Biochemist: The target is a TipAS antibiotic-recognition domain-containing protein from an Actinomycetota bacterium.

Target sequence: MQSNYHSSQYQNNYTKEQNQQFTEQFSLITARFQELMLQGLPPTSEEAQAAVKAQYEFTTQFWQPNKEAFKSLAMTYILPTEYSKFYQKLGDGLGQYVYEAICYWSDNNLN

Starting minibinder: MIEAFREVASLLYSEEDVEEASEIFSERFDQIIEDYLESDDDDDDDDDDDEEMSFAEMIFILNIQTFGYLEQKKNQ

In silico complex, binder last:
Amino acid sequence: MQSNYHSSQYQNNYTKEQNQQFTEQFSLITARFQELMLQGLPPTSEEAQAAVKAQYEFTTQFWQPNKEAFKSLAMTYILPTEYSKFYQKLGDGLGQYVYEAICYWSDNNLN
Amino acid sequence: MIEAFREVASLLYSEEDVEEASEIFSERFDQIIEDYLESDDDDDDDDDDDEEMSFAEMIFILNIQTFGYLEQKKNQ
């Protein structure tokens, strides 16, 4: 029996506490992208590329994407879905900004 | 949201694996929605403000985790 039972039923062997920690880590990365975009720094800037590297490192806690896979995952930011609507609330064009940043980083750092 | 997952996953993985992963994604997505919108089953944790602000990010993490499942199957 689960001593820390909660209504969450994730099947990845992650606890609710672990997923909360993951969400907090990822939120800091998203906030960084927001900040950089608002400063007018392009997605190809050294600063934005460092933020993509942080997101890549975060992702590798789960699996290690190659170039095609990481770019494909980034399409989630721009597909016309409820995702893109949430990111649009964080900043006009943020999803496109992050997608472009990830694609550039992937082309230069992954195979 | 499941349609976005499927569209991206189908570029990289077989139809059979994507279908299996889509069922996993849907089950976990439904659980996140239930927790986010209702939170009535003794989830009285006052630290849930992160979940409201982070809903989209919880779903994006679910994408990452489910792609991890797909990649593991591809390598088997």

Structural biologist: All the structures and binding changes here are a computational model's predictions, not measurements.

Biochemist: What does E57N, in the binder's third helix, do?

Structural biologist: It ranks higher and becomes the incumbent. Asn57 keeps the glutamate's hydrogen bonds to the target's Ser27 and Thr30, stays against Phe26 and adds a bond to Tyr87. A shorter, neutral polar group may suit this partly aromatic site.

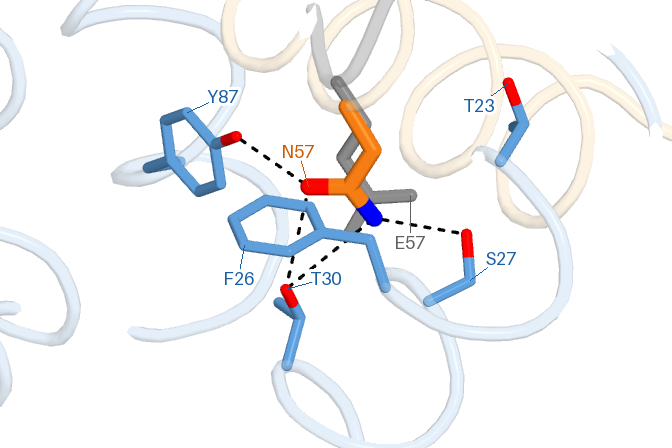
E57N near target Phe26, Ser27, Thr30 and Tyr87, with the old side chain gray, the new one orange and target residues blue. Dashes in these pictures mark polar contacts in a single prediction; some don't hold up in repeat predictions, and the text doesn't count them.

Biochemist: And Q65K, further along that helix?

Structural biologist: It is predicted to be tolerated, without displacing the incumbent. Lysine, also long with a polar tip, still touches the target's Tyr14 and Phe62 and hydrogen-bonds to Asn19, though contact with Asn12 goes.

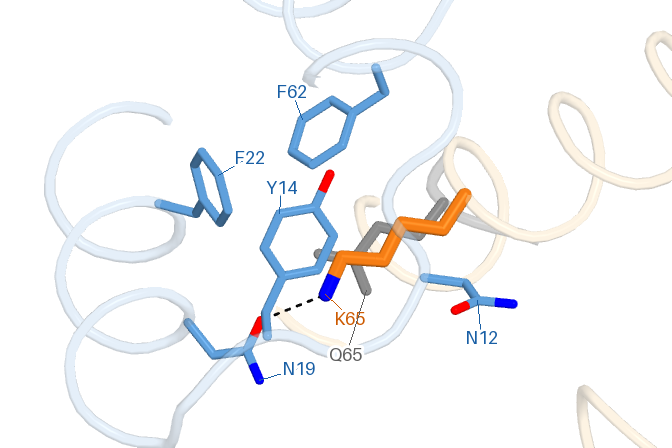
Q65K near target Asn12, Tyr14, Asn19 and Phe62.

Biochemist: What about its neighbor, T66N?

Structural biologist: That ranks lower. Neither side chain touches the target consistently, so direct contacts don't explain it. The effect may be indirect, since binder Gln72 loses target Tyr10.

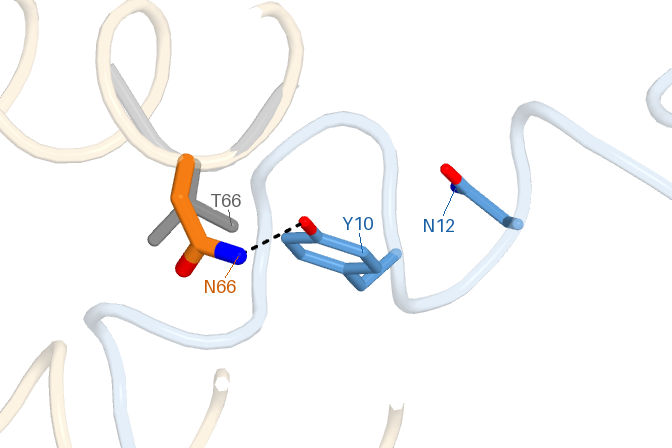
T66N near target Tyr10 and Asn12.

Biochemist: How does N57I fare?

Structural biologist: It is predicted to bind worse. Isoleucine meets the target's Thr23, Phe26 and Phe86 but cannot hydrogen-bond to Ser27, Thr30 or Tyr87, and the binder shifts. The site seems to want a polar partner.

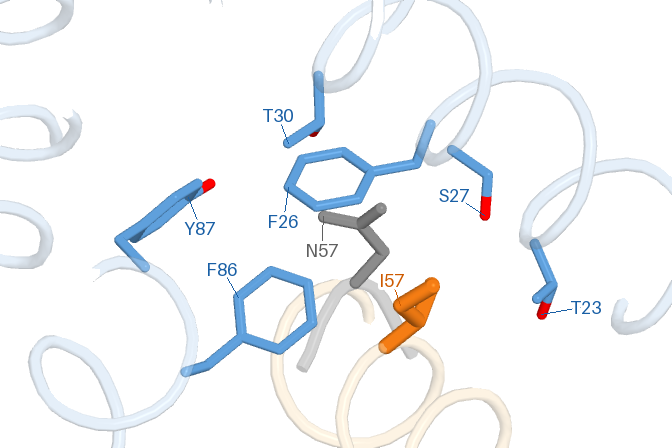
N57I near target Thr23, Phe26, Ser27, Thr30, Phe86 and Tyr87.

Biochemist: And R28L, in the second helix?

Structural biologist: The modelled interface deteriorates. Arginine grazes the target's Gln11 and Asn12, leucine only Asn12. Such light contact explains little, though a hydrophobic group may be a poor match for these amides.

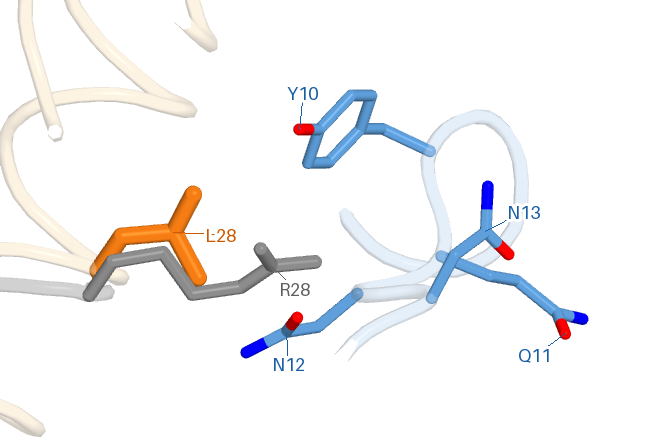
R28L near target Gln11 and Asn12.

Biochemist: What happens with A4G, in the first helix?

Structural biologist: It ranks about level, so Ala4 stays. Both residues only brush the target's Leu79 and Thr81, suggesting that the methyl group contributes little.

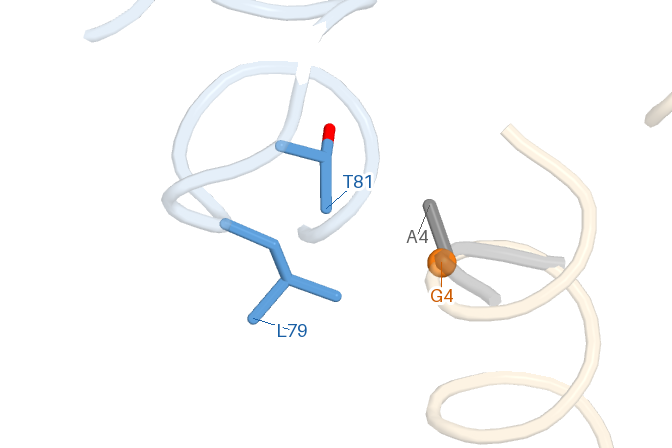
A4G near target Leu79 and Thr81.

Biochemist: Back in the third helix, what about N63P?

Structural biologist: It is predicted to be severely damaging. Asparagine skims the target's Leu73 and Thr76, while proline meets Tyr83. The binder moves, and its Ala56 loses a backbone hydrogen bond to that tyrosine. Proline lacks an amide hydrogen and probably distorts the helix.

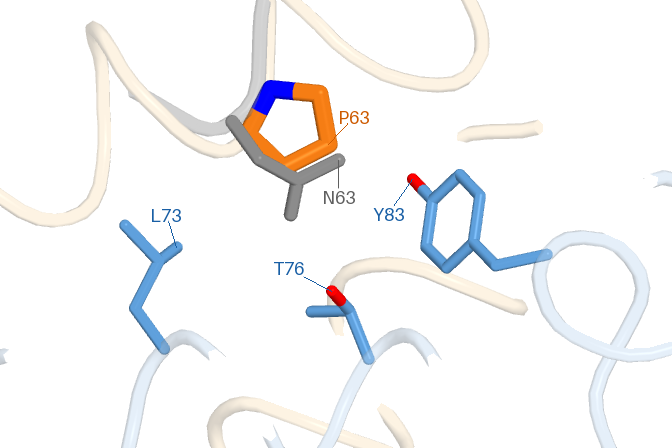
N63P near target Leu73, Thr76 and Tyr83.

Biochemist: How does F60L compare?

Structural biologist: It ranks below the incumbent. Binder Phe60 nestles among the target's Phe26, Leu73, Thr76, Tyr77 and Tyr83. Leucine picks up Tyr87 but loses Leu73 and Thr76, apparently filling this largely aromatic pocket less well.

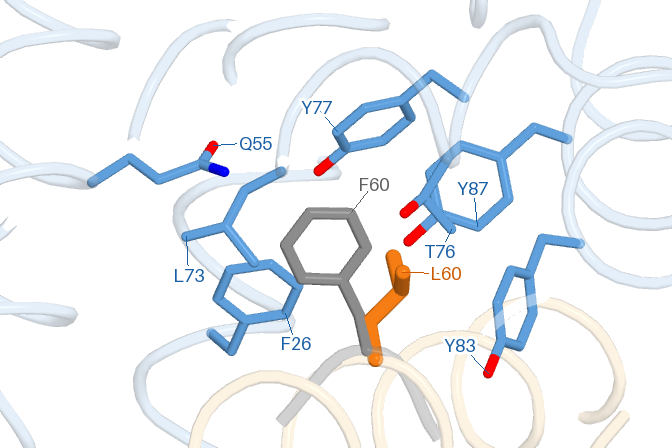
F60L near target Phe26, Leu73, Thr76, Tyr77, Tyr83 and Tyr87.

Biochemist: And F55W+G68N, both in the third helix?

Structural biologist: The pair is predicted to destabilize the complex. Trp55 keeps phenylalanine's contact with target Phe86. Where glycine grazed the target's Tyr10 and Trp63, Asn68 rests against Trp63 and hydrogen-bonds to the Phe62 backbone. These contacts don't explain the decline, and either mutation could be responsible.

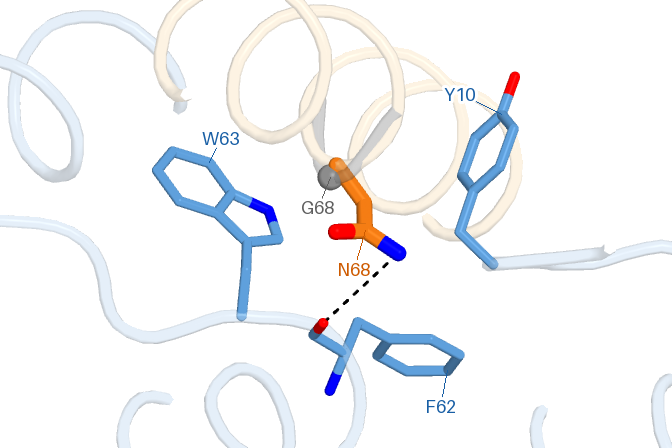
G68N near target Tyr10, Phe62 and Trp63.

Biochemist: What comes of A4L+A56K?

Structural biologist: Predicted binding is worse. Leu4 extends to the target's Thr76 and Tyr83. Lys56, in the third helix, still touches target Phe86 and Tyr87 but loses alanine's backbone hydrogen bonds to Tyr83 and Tyr87. Either larger side chain might hinder a close approach.

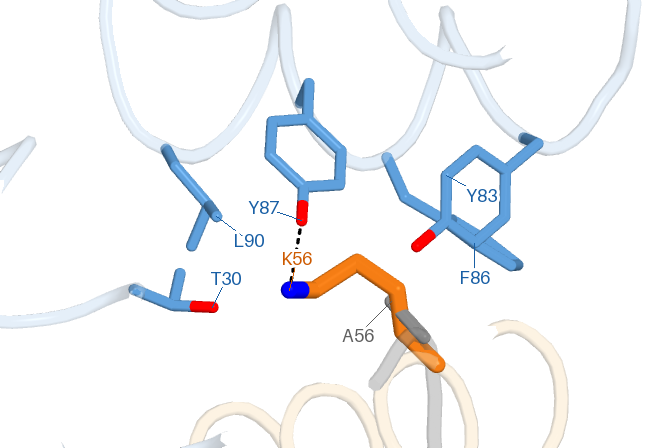
A56K near target Tyr83, Phe86 and Tyr87.

Biochemist: What does F60V do?

Structural biologist: It ranks lower. Valine reaches only the target's Phe26 and Tyr87, giving up Leu73, Thr76, Tyr77 and Tyr83. As with leucine, the pocket looks underfilled, and binder Ala56 loses its bond to Tyr83.

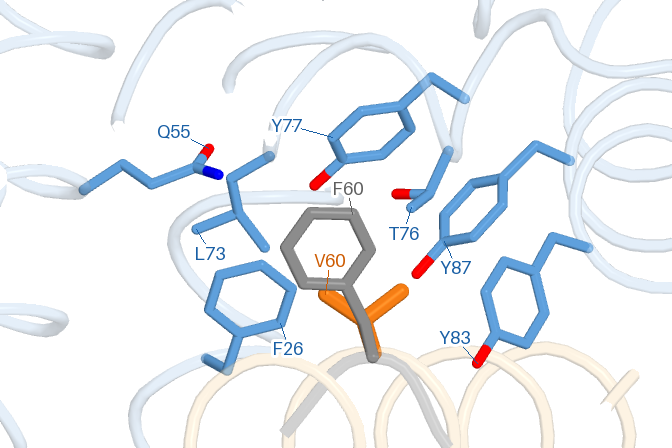
F60V near target Phe26, Leu73, Thr76, Tyr77, Tyr83 and Tyr87.

Biochemist: And F60T+I64N, a helical turn apart?

Structural biologist: Together they are predicted to be damaging. Thr60 hydrogen-bonds to the target's Tyr83 and Tyr87 but keeps only Phe26 of its former packing partners. Asn64 retains target Phe62 and a bond to Trp63, losing Phe58 and Leu73. Polar contacts seem a poor trade for hydrophobic burial, though each mutation's share is unknown.

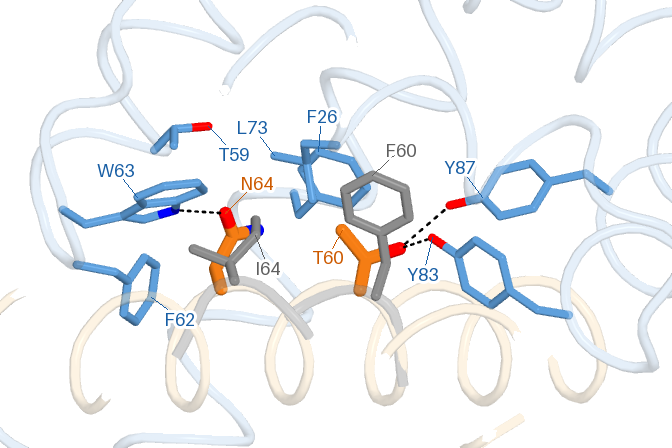
F60T+I64N near target Phe26, Phe62, Trp63, Leu73, Tyr83 and Tyr87.

Biochemist: How about N63M?

Structural biologist: The modelled interface improves, making this the incumbent. Where asparagine made only glancing contact, methionine settles against the target's Thr76 and Tyr83, plausibly because a flexible hydrophobic chain fits there while preserving the helix. Binder Glu52 also reaches target Lys89. The bond from binder Asn57 to target Tyr87 disappears, so it seems dispensable.

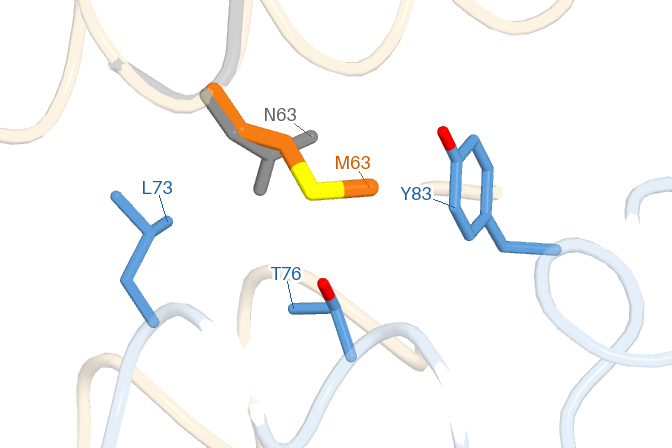
N63M near target Leu73, Thr76 and Tyr83.

Biochemist: What if Q65K+T66N come together?

Structural biologist: The design ranks far lower. Lys65 retains the target's Tyr14, Asn19 and Phe62, and Asn66 still has no regular partner, but binder Glu52 loses target Phe86 and Lys89. The earlier single mutations cast suspicion on T66N, although local contacts don't account for so large a drop.

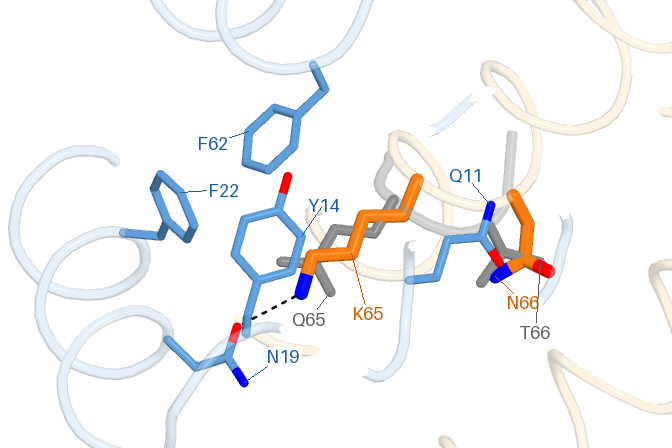
Q65K+T66N near target Tyr14, Asn19 and Phe62.

Biochemist: And V8A+M58R, in the first and third helices?

Structural biologist: This combination is predicted to be advantageous and takes over as the incumbent. Ala8 sits more lightly than valine against the target's Ser72 and Thr76, while Arg58 touches Asn19 instead of methionine's Thr23. Binder Ile64 and Phe67 gain target Leu73 and Ser72, respectively. A smaller residue may let the third helix settle, or arginine may suit the polar surroundings, but neither can be credited alone.

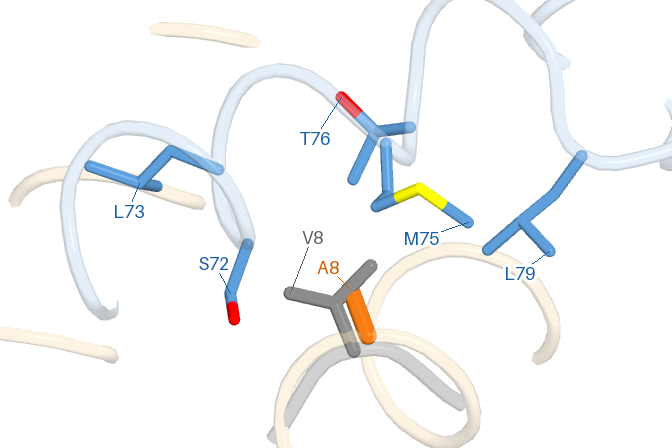
V8A near target Ser72, Thr76 and Leu79.

Biochemist: What about E27K+Q65K?

Structural biologist: The ranking is essentially unchanged, and the incumbent stays. Position 27, in the second helix, has no lasting target contact with either charge. Lys65 keeps the target's Tyr14, Asn19 and Phe62, while a backbone bond to Tyr10 goes. The salt bridge from binder Glu52 to target Lys89 also goes, at little apparent cost.

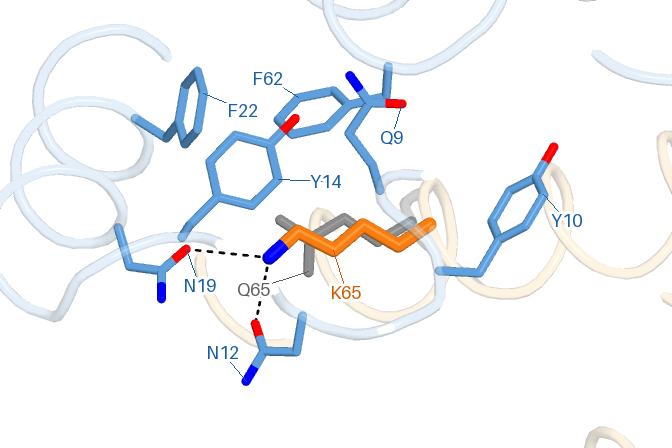
Q65K near target Tyr10, Tyr14, Asn19 and Phe62.

Biochemist: How does A4I do?

Structural biologist: It is predicted to bind much worse. Isoleucine adds the target's Leu79 to alanine's Thr76 and Thr81, but binder Met1 loses target Glu82 and Phe86, and binder Met63 loses Tyr83. Since glycine is tolerated and the pair containing leucine ranks lower, bulk here probably pushes neighbors out of place.

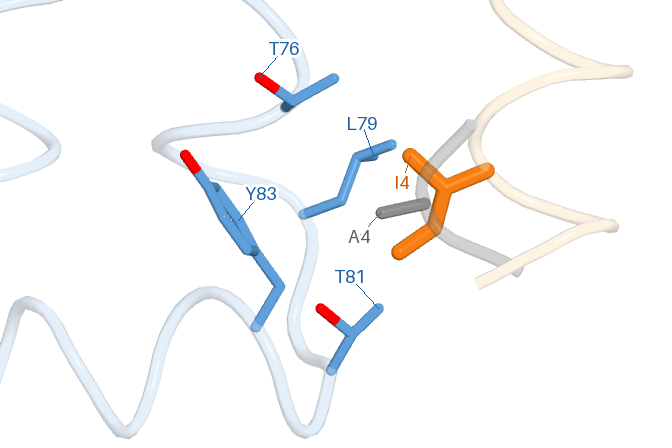
A4I near target Thr76, Leu79, Thr81 and Tyr83.

Biochemist: And F55Y?

Structural biologist: The modelled interface deteriorates sharply. Phenylalanine lies against target Phe86, whereas tyrosine finds no stable partner, and binder Met1 loses Phe86 too. The added hydroxyl may be hard to accommodate in this nonpolar cluster.

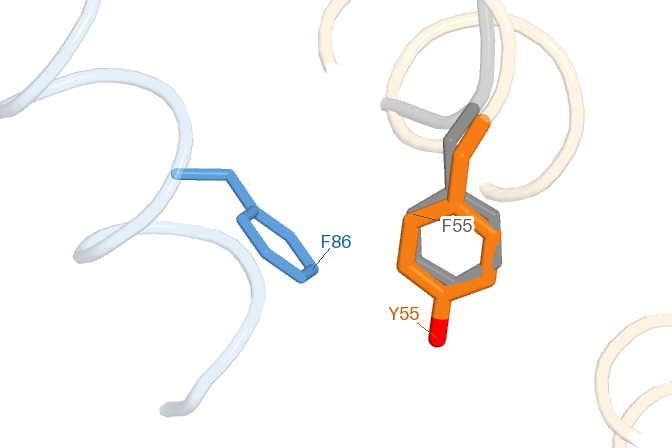
F55Y near target Phe86.

Biochemist: What does F60W+I61L give?

Structural biologist: It ranks far below the incumbent. Trp60 trades the target's Leu73 and Tyr83 for Thr76 and Tyr87, and Leu61 trades Thr23 and Phe26 for Asn19 and Phe62. Both remain hydrophobic, so shape is the likely problem, though the blame can't be divided.

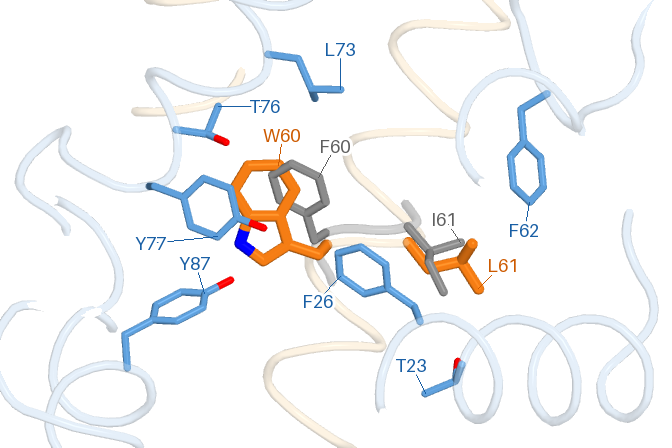
F60W+I61L near target Thr23, Phe26, Phe62, Leu73, Thr76 and Tyr87.

Biochemist: Which design comes out best overall?

Structural biologist: The one carrying V8A+E57N+M58R+N63M, which ranks far above the start and has a confidently predicted interface.

Final sequence: MIEAFREAASLLYSEEDVEEASEIFSERFDQIIEDYLESDDDDDDDDDDDEEMSFANRIFILMIQTFGYLEQKKNQ

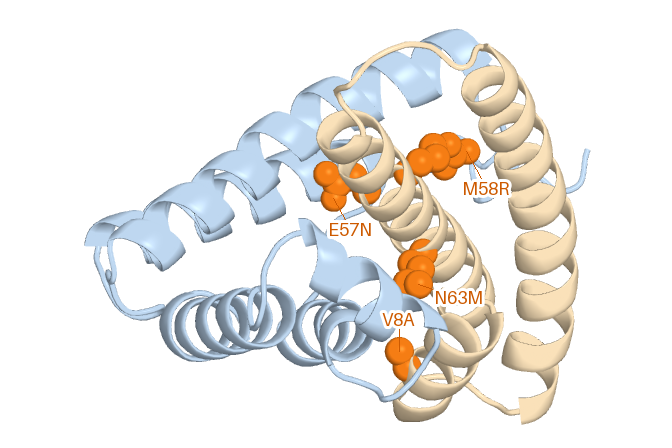
The whole final complex, with the target pale blue, the binder pale orange and the side chains that differ from the start as orange spheres.

Biochemist: So what does this target want from a binder?

Structural biologist: The predictions favor a third helix with a closely fitted hydrophobic face. Binder Phe60 fills the pocket around target Phe26, Leu73, Tyr77 and Tyr83, and every replacement tried ranks lower. Binder Ile61 and Ile64 continue that face, Phe55 meets target Phe86, and Met63 covers target Thr76 and Tyr83.

Around this core, they favor a neutral hydrogen-bonding residue at binder position 57 for target Ser27 and Thr30, and glutamine or lysine at 65 for target Asn19. Binder position 4 does best small, as perhaps does 56, while Ala8 and Arg58 are supported only as a pair.

They disfavor bulk at binder position 4, leucine at 28, tyrosine at 55, isoleucine at 57, smaller residues at 60, proline at 63 and asparagine at 66. New contacts tend not to help when they come at the expense of the core's fit.